# Designing an antibody Fv against ribosomal protein uL29

An arginine projects from a helix of large ribosomal subunit protein uL29 of Porphyromonas, offering a binder both a positive charge and a long stem to pack against.

Target sequence: MKNNELRDLSVQELKERIETETVKYQRMALQHKVSPLDKPSTLNDQRKLVARLHTILNEKAGINE

Starting Fv: VH: QVQLQQSGPRLVRPSQTLSLTCAISGDSIDDDDDEWSWIRQSPSRGLEWLGRTFESGGWTNDYAVSVKSRITVNPDTSRNQFTLQLNSVTPEDTALYYCARDEDTDDGAYEYFDYWGQGTLVTVSS VL: QSALTQPASVSGSPGQSITISCTGTSSDEGGFPDVSWYQQHPDKAPKVLLYEFSKRPSGVSSRFSGSKSGNTASLTISGLQAEDQADYHCSSWGSPLITVFGGGTKLTVL

A model of the two together, with the target as the first chain:
Amino acid sequence: MKNNELRDLSVQELKERIETETVKYQRMALQHKVSPLDKPSTLNDQRKLVARLHTILNEKAGINE
Amino acid sequence: QVQLQQSGPRLVRPSQTLSLTCAISGDSIDDDDDEWSWIRQSPSRGLEWLGRTFESGGWTNDYAVSVKSRITVNPDTSRNQFTLQLNSVTPEDTALYYCARDEDTDDGAYEYFDYWGQGTLVTVSS
Amino acid sequence: QSALTQPASVSGSPGQSITISCTGTSSDEGGFPDVSWYQQHPDKAPKVLLYEFSKRPSGVSSRFSGSKSGNTASLTISGLQAEDQADYHCSSWGSPLITVFGGGTKLTVL
Repeated sequence: MKNNELRDLSVQELKERIETETVKYQRMALQHKVSPLDKPSTLNDQRKLVARLHTILNEKAGINE
Repeated sequence: QVQLQQSGPRLVRPSQTLSLTCAISGDSIDDDDDEWSWIRQSPSRGLEWLGRTFESGGWTNDYAVSVKSRITVNPDTSRNQFTLQLNSVTPEDTALYYCARDEDTDDGAYEYFDYWGQGTLVTVSS
Repeated sequence: QSALTQPASVSGSPGQSITISCTGTSSDEGGFPDVSWYQQHPDKAPKVLLYEFSKRPSGVSSRFSGSKSGNTASLTISGLQAEDQADYHCSSWGSPLITVFGGGTKLTVL
């Protein structure tokens, strides 16, 4: 999902989405440690998604979090 | 061959903003595969990653929790460089600052720092 | 404070092999995410020696090797030389999404 599409989310929706996607990242990272993912690069893709959500949240809030 | 060249002032007063620039040659800052980081080094904390910038569906940042309220890393594609701004500095921000390129591991799951700038010693003092 | 623990110093004589450890605080059996190692000579920037625990980038001597066991990664330098005298740093990934470094190890070649 591109940054422009994420900008349609409210500040509260972004915060909720960040929680959900961060938990997903943590589960994927744990799975990869125990048994390598079929597609290991998806772990890095998920990290980038979480970073993108934080970037958009900072733009809307006008501050770095 | 990729090279990272740093510039910026070496002395900053407390409460002011530390600003550093990293100029890139031999690579393009907006390459989709590359990410660009700032790392600092002090005797008390050793090496400390501060943040990165990269293009992924738009310019994106990832910041260390310890500094995320004070840090901004900005790309400048027209000059092929990126900058660090660290606001509200204290003497604890005195450190040797490096820029670095993040390179993907072979499986793409993680990254490591394959090229580093020369380092800039920044002193925060009255 | 670092989540990766390295010995503060190690020493060896020319021709010997030495090993530097990097221990995570993870409680699970798989150890920790990817580890990379960096060599830093005085007044120089770090230079990558290993990534993915044991892979060498082009141009890095085969005297540098790496391994892992549980939550400990190890850097081994064989055939120790005077120019190996430097600081050595390990790096990995912390929770939730950050890069972390060990405290560093000073290697002295006697």

Every structure and binding change here is computed rather than measured, reflecting how a structure prediction model rates each variant's interface. Numbering is sequential along each chain. Binder residues are marked VH or VL, and unmarked residues, such as that arginine, Arg47, belong to the target. Each candidate is compared with the parent sequence, the best design so far.

## VH glycine 108 to serine, VH alanine 109 to proline, VL leucine 97 to threonine

Problem: In CDR-H3, VH Gly108 skims Pro40, Ser41 and Asn44, while VH Ala109 rests on Pro40 and Leu43. In CDR-L3, VL Leu97 meets Tyr25, Arg47 and Val50. Do stiffness and polarity help?

Solution: Computed binding is about level, and the parent sequence stays. The proline adds His32 and the threonine lies against Val50 and Ala51, but VH Glu111 loses its hydrogen bond to Asn44. These effects may cancel.

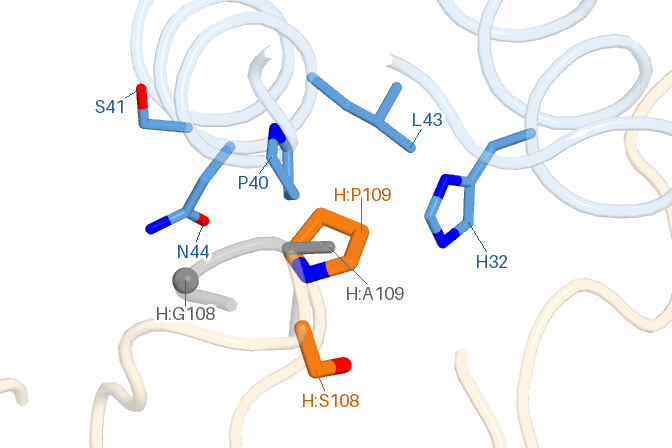
VH glycine 108 to serine and alanine 109 to proline near Pro40 and Leu43, with old side chains gray, new ones orange and target residues blue. Only one of the repeated predictions is pictured each time, with dashes for its possible hydrogen bonds; the description keeps to bonds found in a majority of the models.

## VH alanine 109 to proline, VL tryptophan 93 to leucine

Problem: VH Ala109 touches Pro40 and Leu43, and VL Trp93 in CDR-L3 leans on Arg47. What follows when proline accompanies a smaller hydrophobe?

Solution: Computed binding goes down. The leucine reaches Tyr25 and Arg47, and the proline keeps alanine's partners, but VH Asp107 slips off Pro40. An aromatic face may suit arginine better.

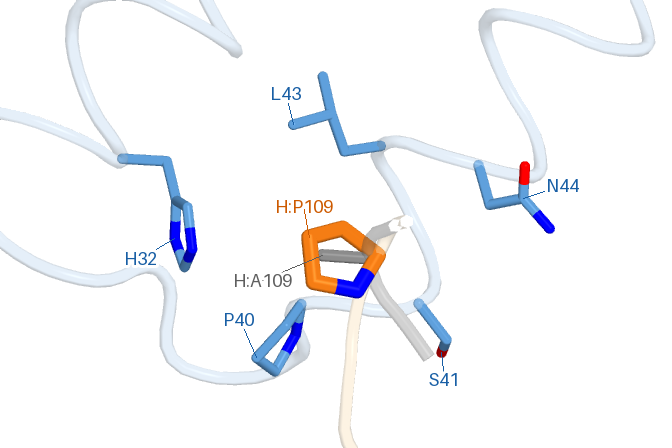
VH alanine 109 to proline beside Pro40 and Leu43.

## VH glutamate 35 to tryptophan, VH alanine 109 to tyrosine

Problem: VH Glu35 in CDR-H1 forms salt bridges with Arg47 and Lys48, and VH Ala109 sits against Pro40 and Leu43. How do aromatic rings compare?

Solution: The predicted loss is large, with no reliable placement of the Fv. Lost charge pairing or crowding could be responsible.

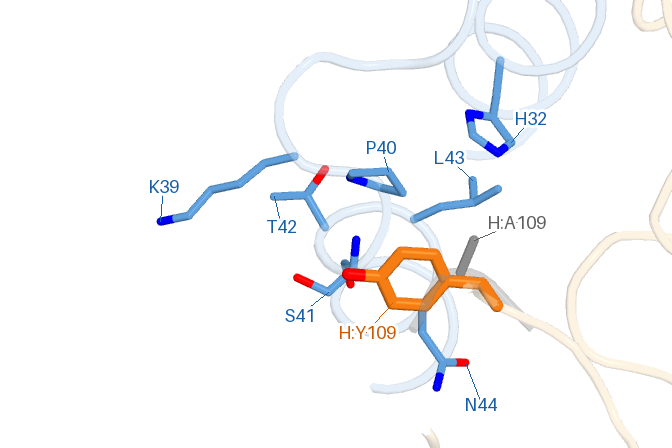
VH alanine 109 to tyrosine, overlaid on the parent pose near Pro40 and Leu43.

## VH glycine 108 to histidine, VL phenylalanine 32 to glutamate, VL proline 96 to leucine

Problem: VH Gly108 grazes Pro40, Ser41 and Asn44, VL Phe32 in CDR-L1 brushes Lys33, and VL Pro96 in CDR-L3 skirts Thr22, Tyr25 and Gln26. Can these margins offer more?

Solution: The candidate underperforms in silico. The histidine makes only faint contact, and neither new VL residue engages steadily. VH Asp104 gains Asn44 and Lys48 while VH Asp107 loses its Pro40 packing, so the contacts give no clear explanation.

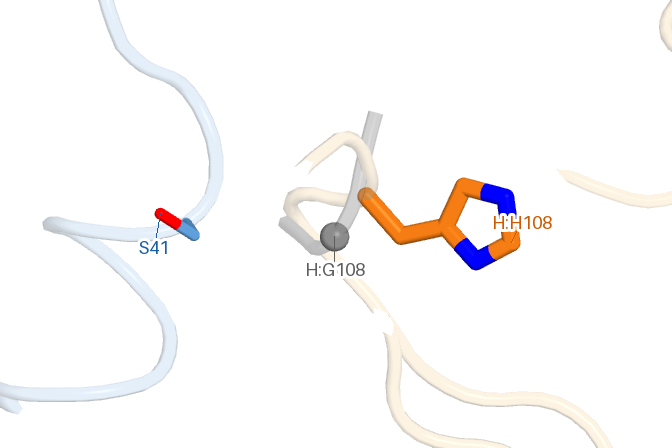
VH glycine 108 to histidine beside Ser41.

## VH threonine 60 to leucine, VH aspartate 107 to lysine

Problem: VH Thr60 in CDR-H2 lies against Ala51 and Arg52. VH Asp107 in CDR-H3 rests on Pro40 and bonds to Ser41, backbone to backbone. What do added bulk and reversed charge do?

Solution: Computed binding falls steeply, leaving the pose uncertain. Lysine may be unwelcome near this basic surface, or leucine may fit poorly.

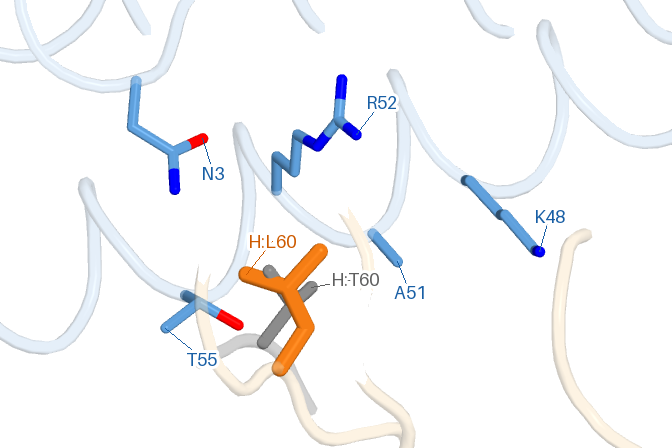
VH threonine 60 to leucine near Ala51 and Arg52.

## VH threonine 60 to asparagine, VH alanine 109 to threonine

Problem: VH Thr60 meets Ala51 and Arg52, and VH Ala109 meets Pro40 and Leu43. Do modest polar replacements suit these spots?

Solution: The calculation strongly disfavors the pair and settles on no dependable complex. Both spots may prefer close nonpolar packing.

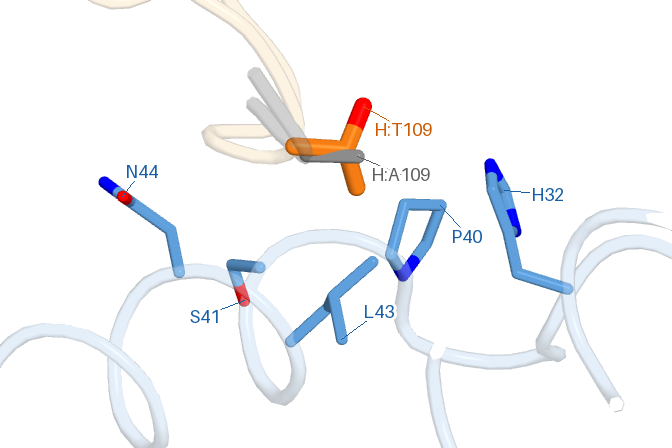
VH alanine 109 to threonine near Pro40 and Leu43.

## VH aspartate 107 to tyrosine, VH tyrosine 110 to valine, VH glutamate 111 to arginine

Problem: Along CDR-H3, VH Asp107 contacts Pro40 and Ser41, VH Tyr110 covers Leu43, and VH Glu111 bonds to Asn44 and pairs with Arg47. How does a less acidic loop fare?

Solution: It suffers a large predicted loss, without a trustworthy pose. Repulsion between the new arginine and Arg47 is one plausible cause.

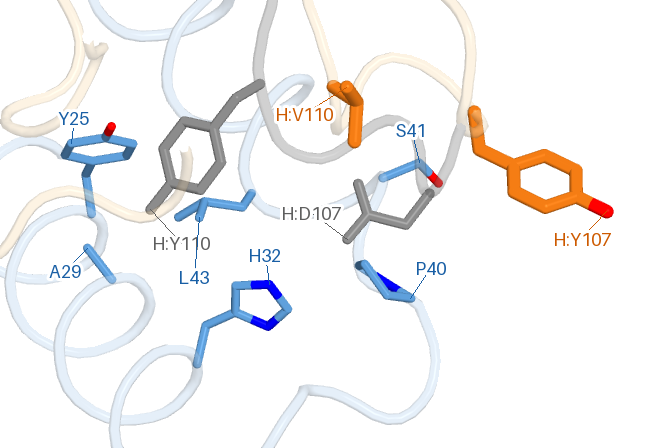
VH aspartate 107 to tyrosine and tyrosine 110 to valine, overlaid on the parent pose near Pro40 and Leu43.

## VH phenylalanine 54 to glutamate, VH glycine 57 to asparagine

Problem: In CDR-H2, VH Phe54 lies across Lys48 and Ala51, and the VH Gly57 backbone bonds to Asn3. Is an acid a better partner for the lysine?

Solution: Computed binding goes down sharply. The glutamate does pair with Lys48, but the asparagine finds no steady partner, VH Ser56 loses its backbone bond to Arg52, and VH Thr60 leaves Ala51. The salt bridge apparently cannot repay the disturbed fit.

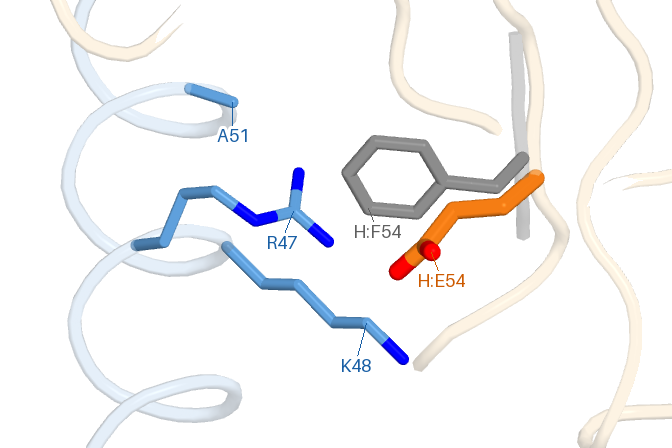
VH phenylalanine 54 to glutamate beside Arg47, Lys48 and Ala51.

## VH glutamate 35 to tryptophan, VH aspartate 104 to serine

Problem: VH Glu35 pairs with Arg47 and Lys48, while VH Asp104 in CDR-H3 just reaches Asn44. What happens when both become neutral?

Solution: The candidate badly underperforms in silico and cannot be placed with confidence. Both candidates with this tryptophan behave alike, which casts suspicion on it without isolating it.

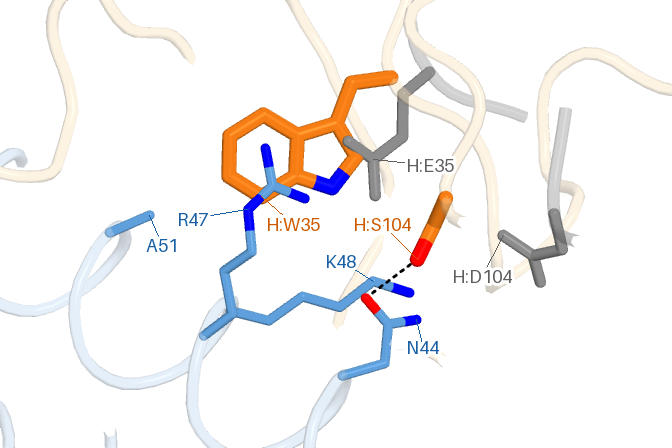
VH glutamate 35 to tryptophan and aspartate 104 to serine near Asn44, Arg47 and Lys48.

## VH alanine 109 to isoleucine, VH glutamate 111 to histidine, VL aspartate 28 to tyrosine

Problem: VH Ala109 touches Pro40 and Leu43, VH Glu111 engages Asn44 and Arg47, and VL Asp28 in CDR-L1 pairs with Lys33. Can bulk replace charge?

Solution: The result is a large predicted loss and an unresolved pose. Crowding by the branched isoleucine may contribute, as may the reduced negative charge.

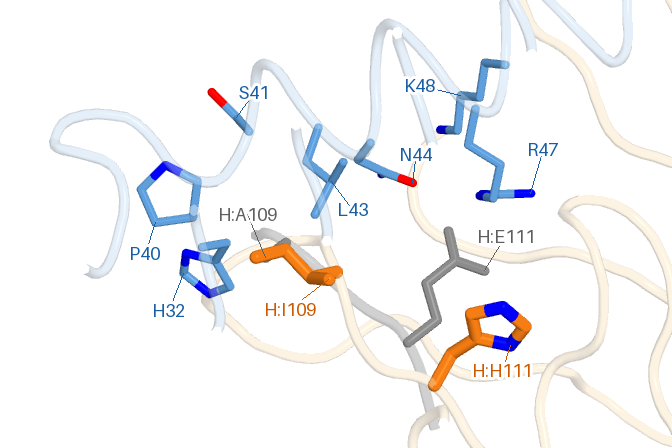
VH alanine 109 to isoleucine and glutamate 111 to histidine near Leu43, Asn44 and Arg47.

## VH glutamate 35 to alanine, VH phenylalanine 54 to arginine, VH aspartate 107 to tyrosine

Problem: VH Glu35 bridges to Arg47 and Lys48, VH Phe54 covers Lys48 and Ala51, and VH Asp107 meets Pro40 and Ser41. How is a more positive VH received?

Solution: It is heavily disfavored by the calculation, and no credible arrangement emerges. Removing acids while placing arginine near Lys48 probably creates repulsion.

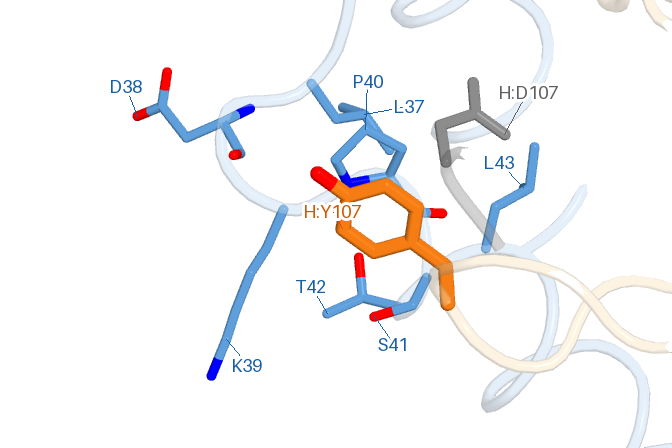
VH aspartate 107 to tyrosine, overlaid on the parent pose near Pro40 and Ser41.

## VH tyrosine 110 to valine, VL glycine 30 to glutamine, VL proline 96 to phenylalanine

Problem: VH Tyr110 rests on Leu43, VL Gly30 in CDR-L1 has no regular partner, and VL Pro96 skims Thr22, Tyr25 and Gln26. What comes of shifting bulk toward VL?

Solution: Computed binding drops greatly, and the pose is unreliable. Valine may be too short to cover Leu43, though the VL loops could also change shape.

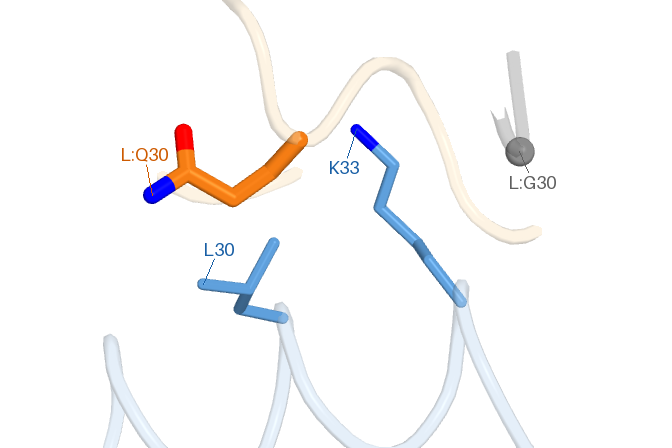
VL glycine 30 to glutamine, overlaid on the parent pose near Leu30 and Lys33.

## VH tryptophan 59 to threonine, VH glutamate 111 to threonine

Problem: VH Trp59 in CDR-H2 brushes Asn3 and Thr55, and VH Glu111 holds Asn44 and Arg47. Do smaller side chains serve?

Solution: The predicted loss is severe, with no dependable contacts to inspect. The tryptophan may support its own loop, and threonine may fall short of Arg47.

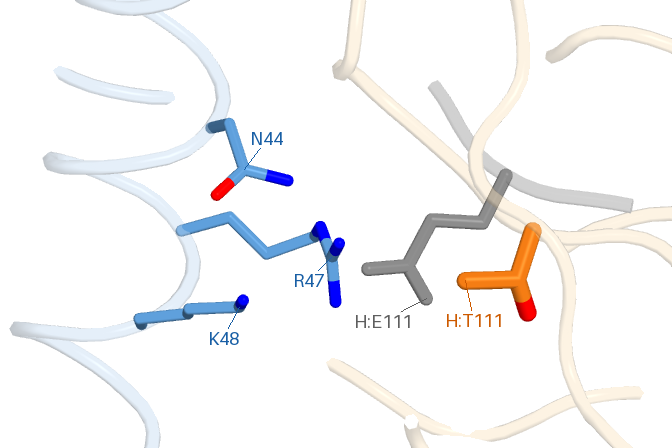
VH glutamate 111 to threonine near Asn44, Arg47 and Lys48.

## VL aspartate 28 to isoleucine, VL glycine 31 to glutamine, VL proline 96 to glutamine

Problem: VL Asp28 pairs with Lys33, which VL Gly31 grazes, and VL Pro96 lightly meets Thr22, Tyr25 and Gln26. How much does this edge matter?

Solution: Computed binding is essentially unchanged, so the parent sequence stays. Among the new residues, only VL Gln31 keeps even a faint contact, with Lys33. The salt bridge appears dispensable.

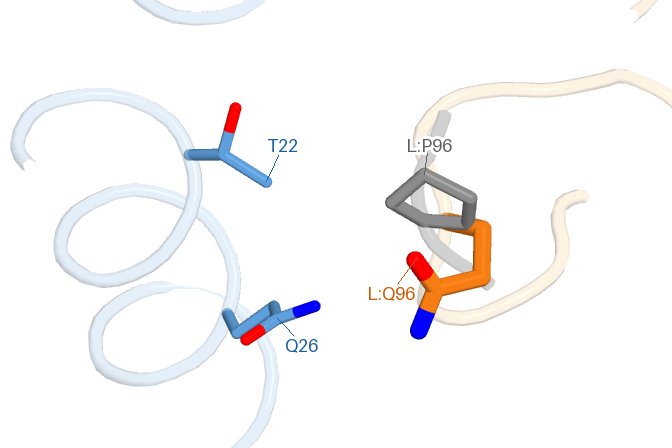
VL proline 96 to glutamine near Thr22 and Gln26.

## VH aspartate 102 to glutamate, VL leucine 97 to isoleucine

Problem: VH Asp102 in CDR-H3 has no lasting target contact, and VL Leu97 lies against Tyr25, Arg47 and Val50. Do such conservative changes register?

Solution: Computed binding goes up, and both changes enter the parent sequence. The isoleucine settles on Val50, Ala51 and His54. Lys48 trades VH Glu35 for VH Glu111 and the VH Asp32 backbone, while Arg47 loses its bridge to VH Asp62. Isoleucine's branching may suit the helix better, though the longer acid could act indirectly.

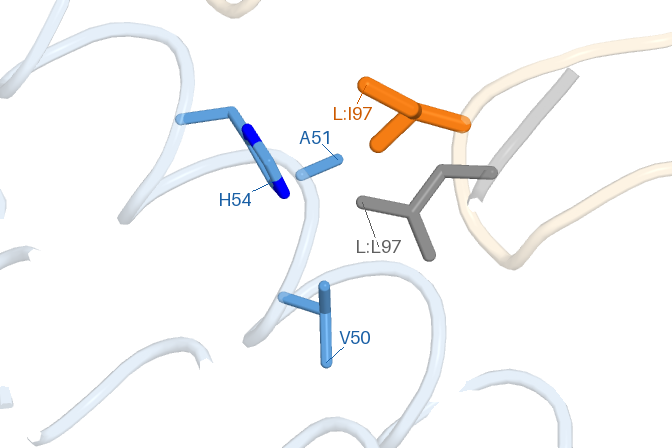
VL leucine 97 to isoleucine near Val50, Ala51 and His54, with the old binder overlaid on the new pose.

## VH glycine 58 to methionine, VH tyrosine 110 to phenylalanine, VH glutamate 111 to leucine

Problem: VH Gly58 in CDR-H2 hardly reaches Asn3, VH Tyr110 covers Leu43, and VH Glu111 now engages Asn44, Arg47 and Lys48. What does a more hydrophobic face achieve?

Solution: It outperforms in silico and becomes the parent sequence. The methionine spreads over Asn3, Arg52, Thr55 and Ile56, the phenylalanine meets His32 and Leu43, and the leucine lies against Arg47. New backbone bonds link VH Gly108 to Asn44, VL Gly31 to Lys33 and VL Pro96 to Gln26. The closer fit seems to outweigh the lost salt bridges, but no single change can take the credit.

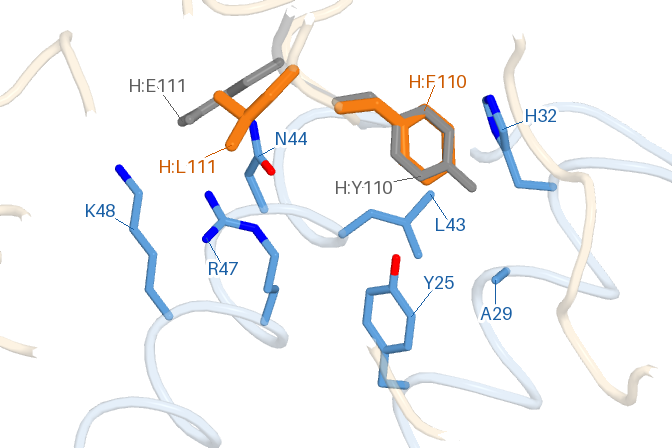
VH tyrosine 110 to phenylalanine and glutamate 111 to leucine near His32, Leu43 and Arg47.

## VH serine 56 to aspartate, VH alanine 109 to proline, VL glycine 30 to arginine

Problem: VH Ser56 in CDR-H2 bonds to Arg52, VH Ala109 meets Pro40 and Leu43, and VL Gly30 now skims Gln26, Ala29 and Leu30. Do new charges and a stiffer loop help?

Solution: The calculation disfavors them. The aspartate pairs with Arg52 and the proline adds His32, while the arginine only grazes Leu30. Contacts from VH Asp107 to Pro40, VH Gly108 to Asn44 and VH Leu111 to Arg47 disappear, suggesting that CDR-H3 shifts.

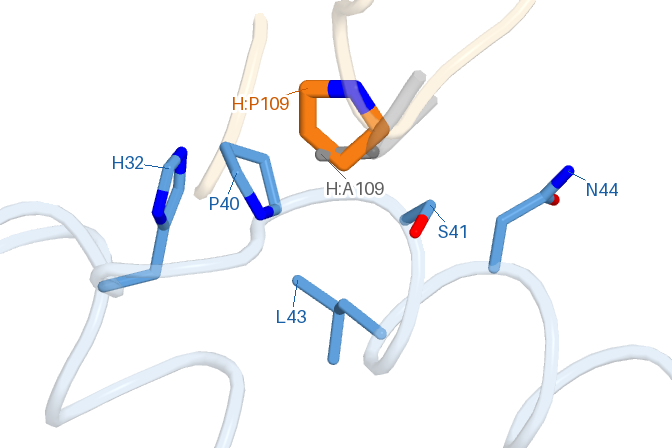
VH alanine 109 to proline near His32, Pro40 and Leu43.

## VH aspartate 104 to threonine, VH alanine 109 to proline, VL proline 33 to asparagine

Problem: VH Asp104 now bonds to Asn44, VH Ala109 touches Pro40 and Leu43, and VL Pro33 in CDR-L1 rests on Ala29. What if one loop gains a proline as another loses one?

Solution: This brings a predicted loss. The asparagine reaches Lys33 and the proline adds His32, but the threonine only brushes Asn44. VH Asp107 again loses Pro40 and VH Gly108 loses Asn44, so proline may constrain the loop awkwardly, although it is never tested alone.

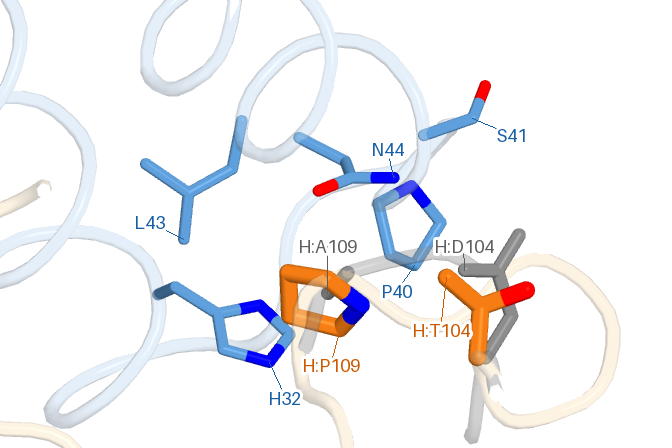
VH alanine 109 to proline and aspartate 104 to threonine near Pro40, Leu43 and Asn44.

## What the target wants

The best design carries VH glycine 58 to methionine, VH aspartate 102 to glutamate, VH tyrosine 110 to phenylalanine, VH glutamate 111 to leucine and VL leucine 97 to isoleucine. It shows a large predicted gain over the start and a confidently modelled interface.

Final Fv: VH: QVQLQQSGPRLVRPSQTLSLTCAISGDSIDDDDDEWSWIRQSPSRGLEWLGRTFESGMWTNDYAVSVKSRITVNPDTSRNQFTLQLNSVTPEDTALYYCAREEDTDDGAFLYFDYWGQGTLVTVSS VL: QSALTQPASVSGSPGQSITISCTGTSSDEGGFPDVSWYQQHPDKAPKVLLYEFSKRPSGVSSRFSGSKSGNTASLTISGLQAEDQADYHCSSWGSPIITVFGGGTKLTVL

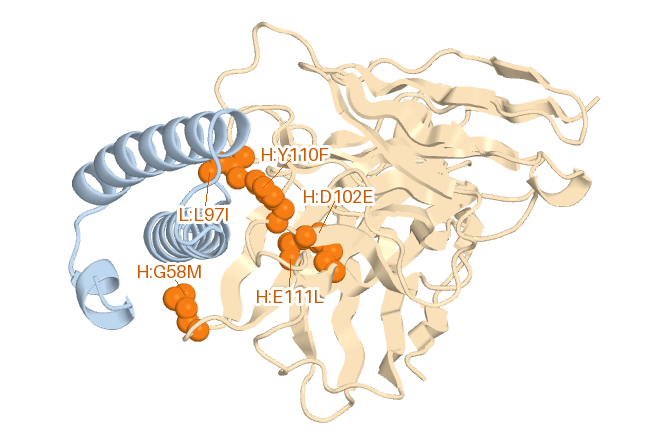
The final complex, with the target pale blue, the binder pale orange and side chains that differ from the start as orange spheres.

The predictions favor surrounding Arg47 with an acid at VH 35, an aromatic ring at VL 93, and aliphatic side chains at VH 111 and VL 97. Farther along the helix, they favor phenylalanine at VH 54, a long hydrophobe at VH 58 and threonine at VH 60. Near Pro40 and Leu43, they prefer VH Asp107 and VH Gly108 with their backbone bonds intact, a small alanine at VH 109 and a ring at VH 110.

Because the changes come in groups, these preferences are inferences. The calculation disfavors candidates that remove the acid at VH 35, add positive charge facing the basic helix, or put branched or bulky residues at VH 109, and proline there never accompanies a predicted gain. Avoid buying a salt bridge at the expense of packing and backbone hydrogen bonds.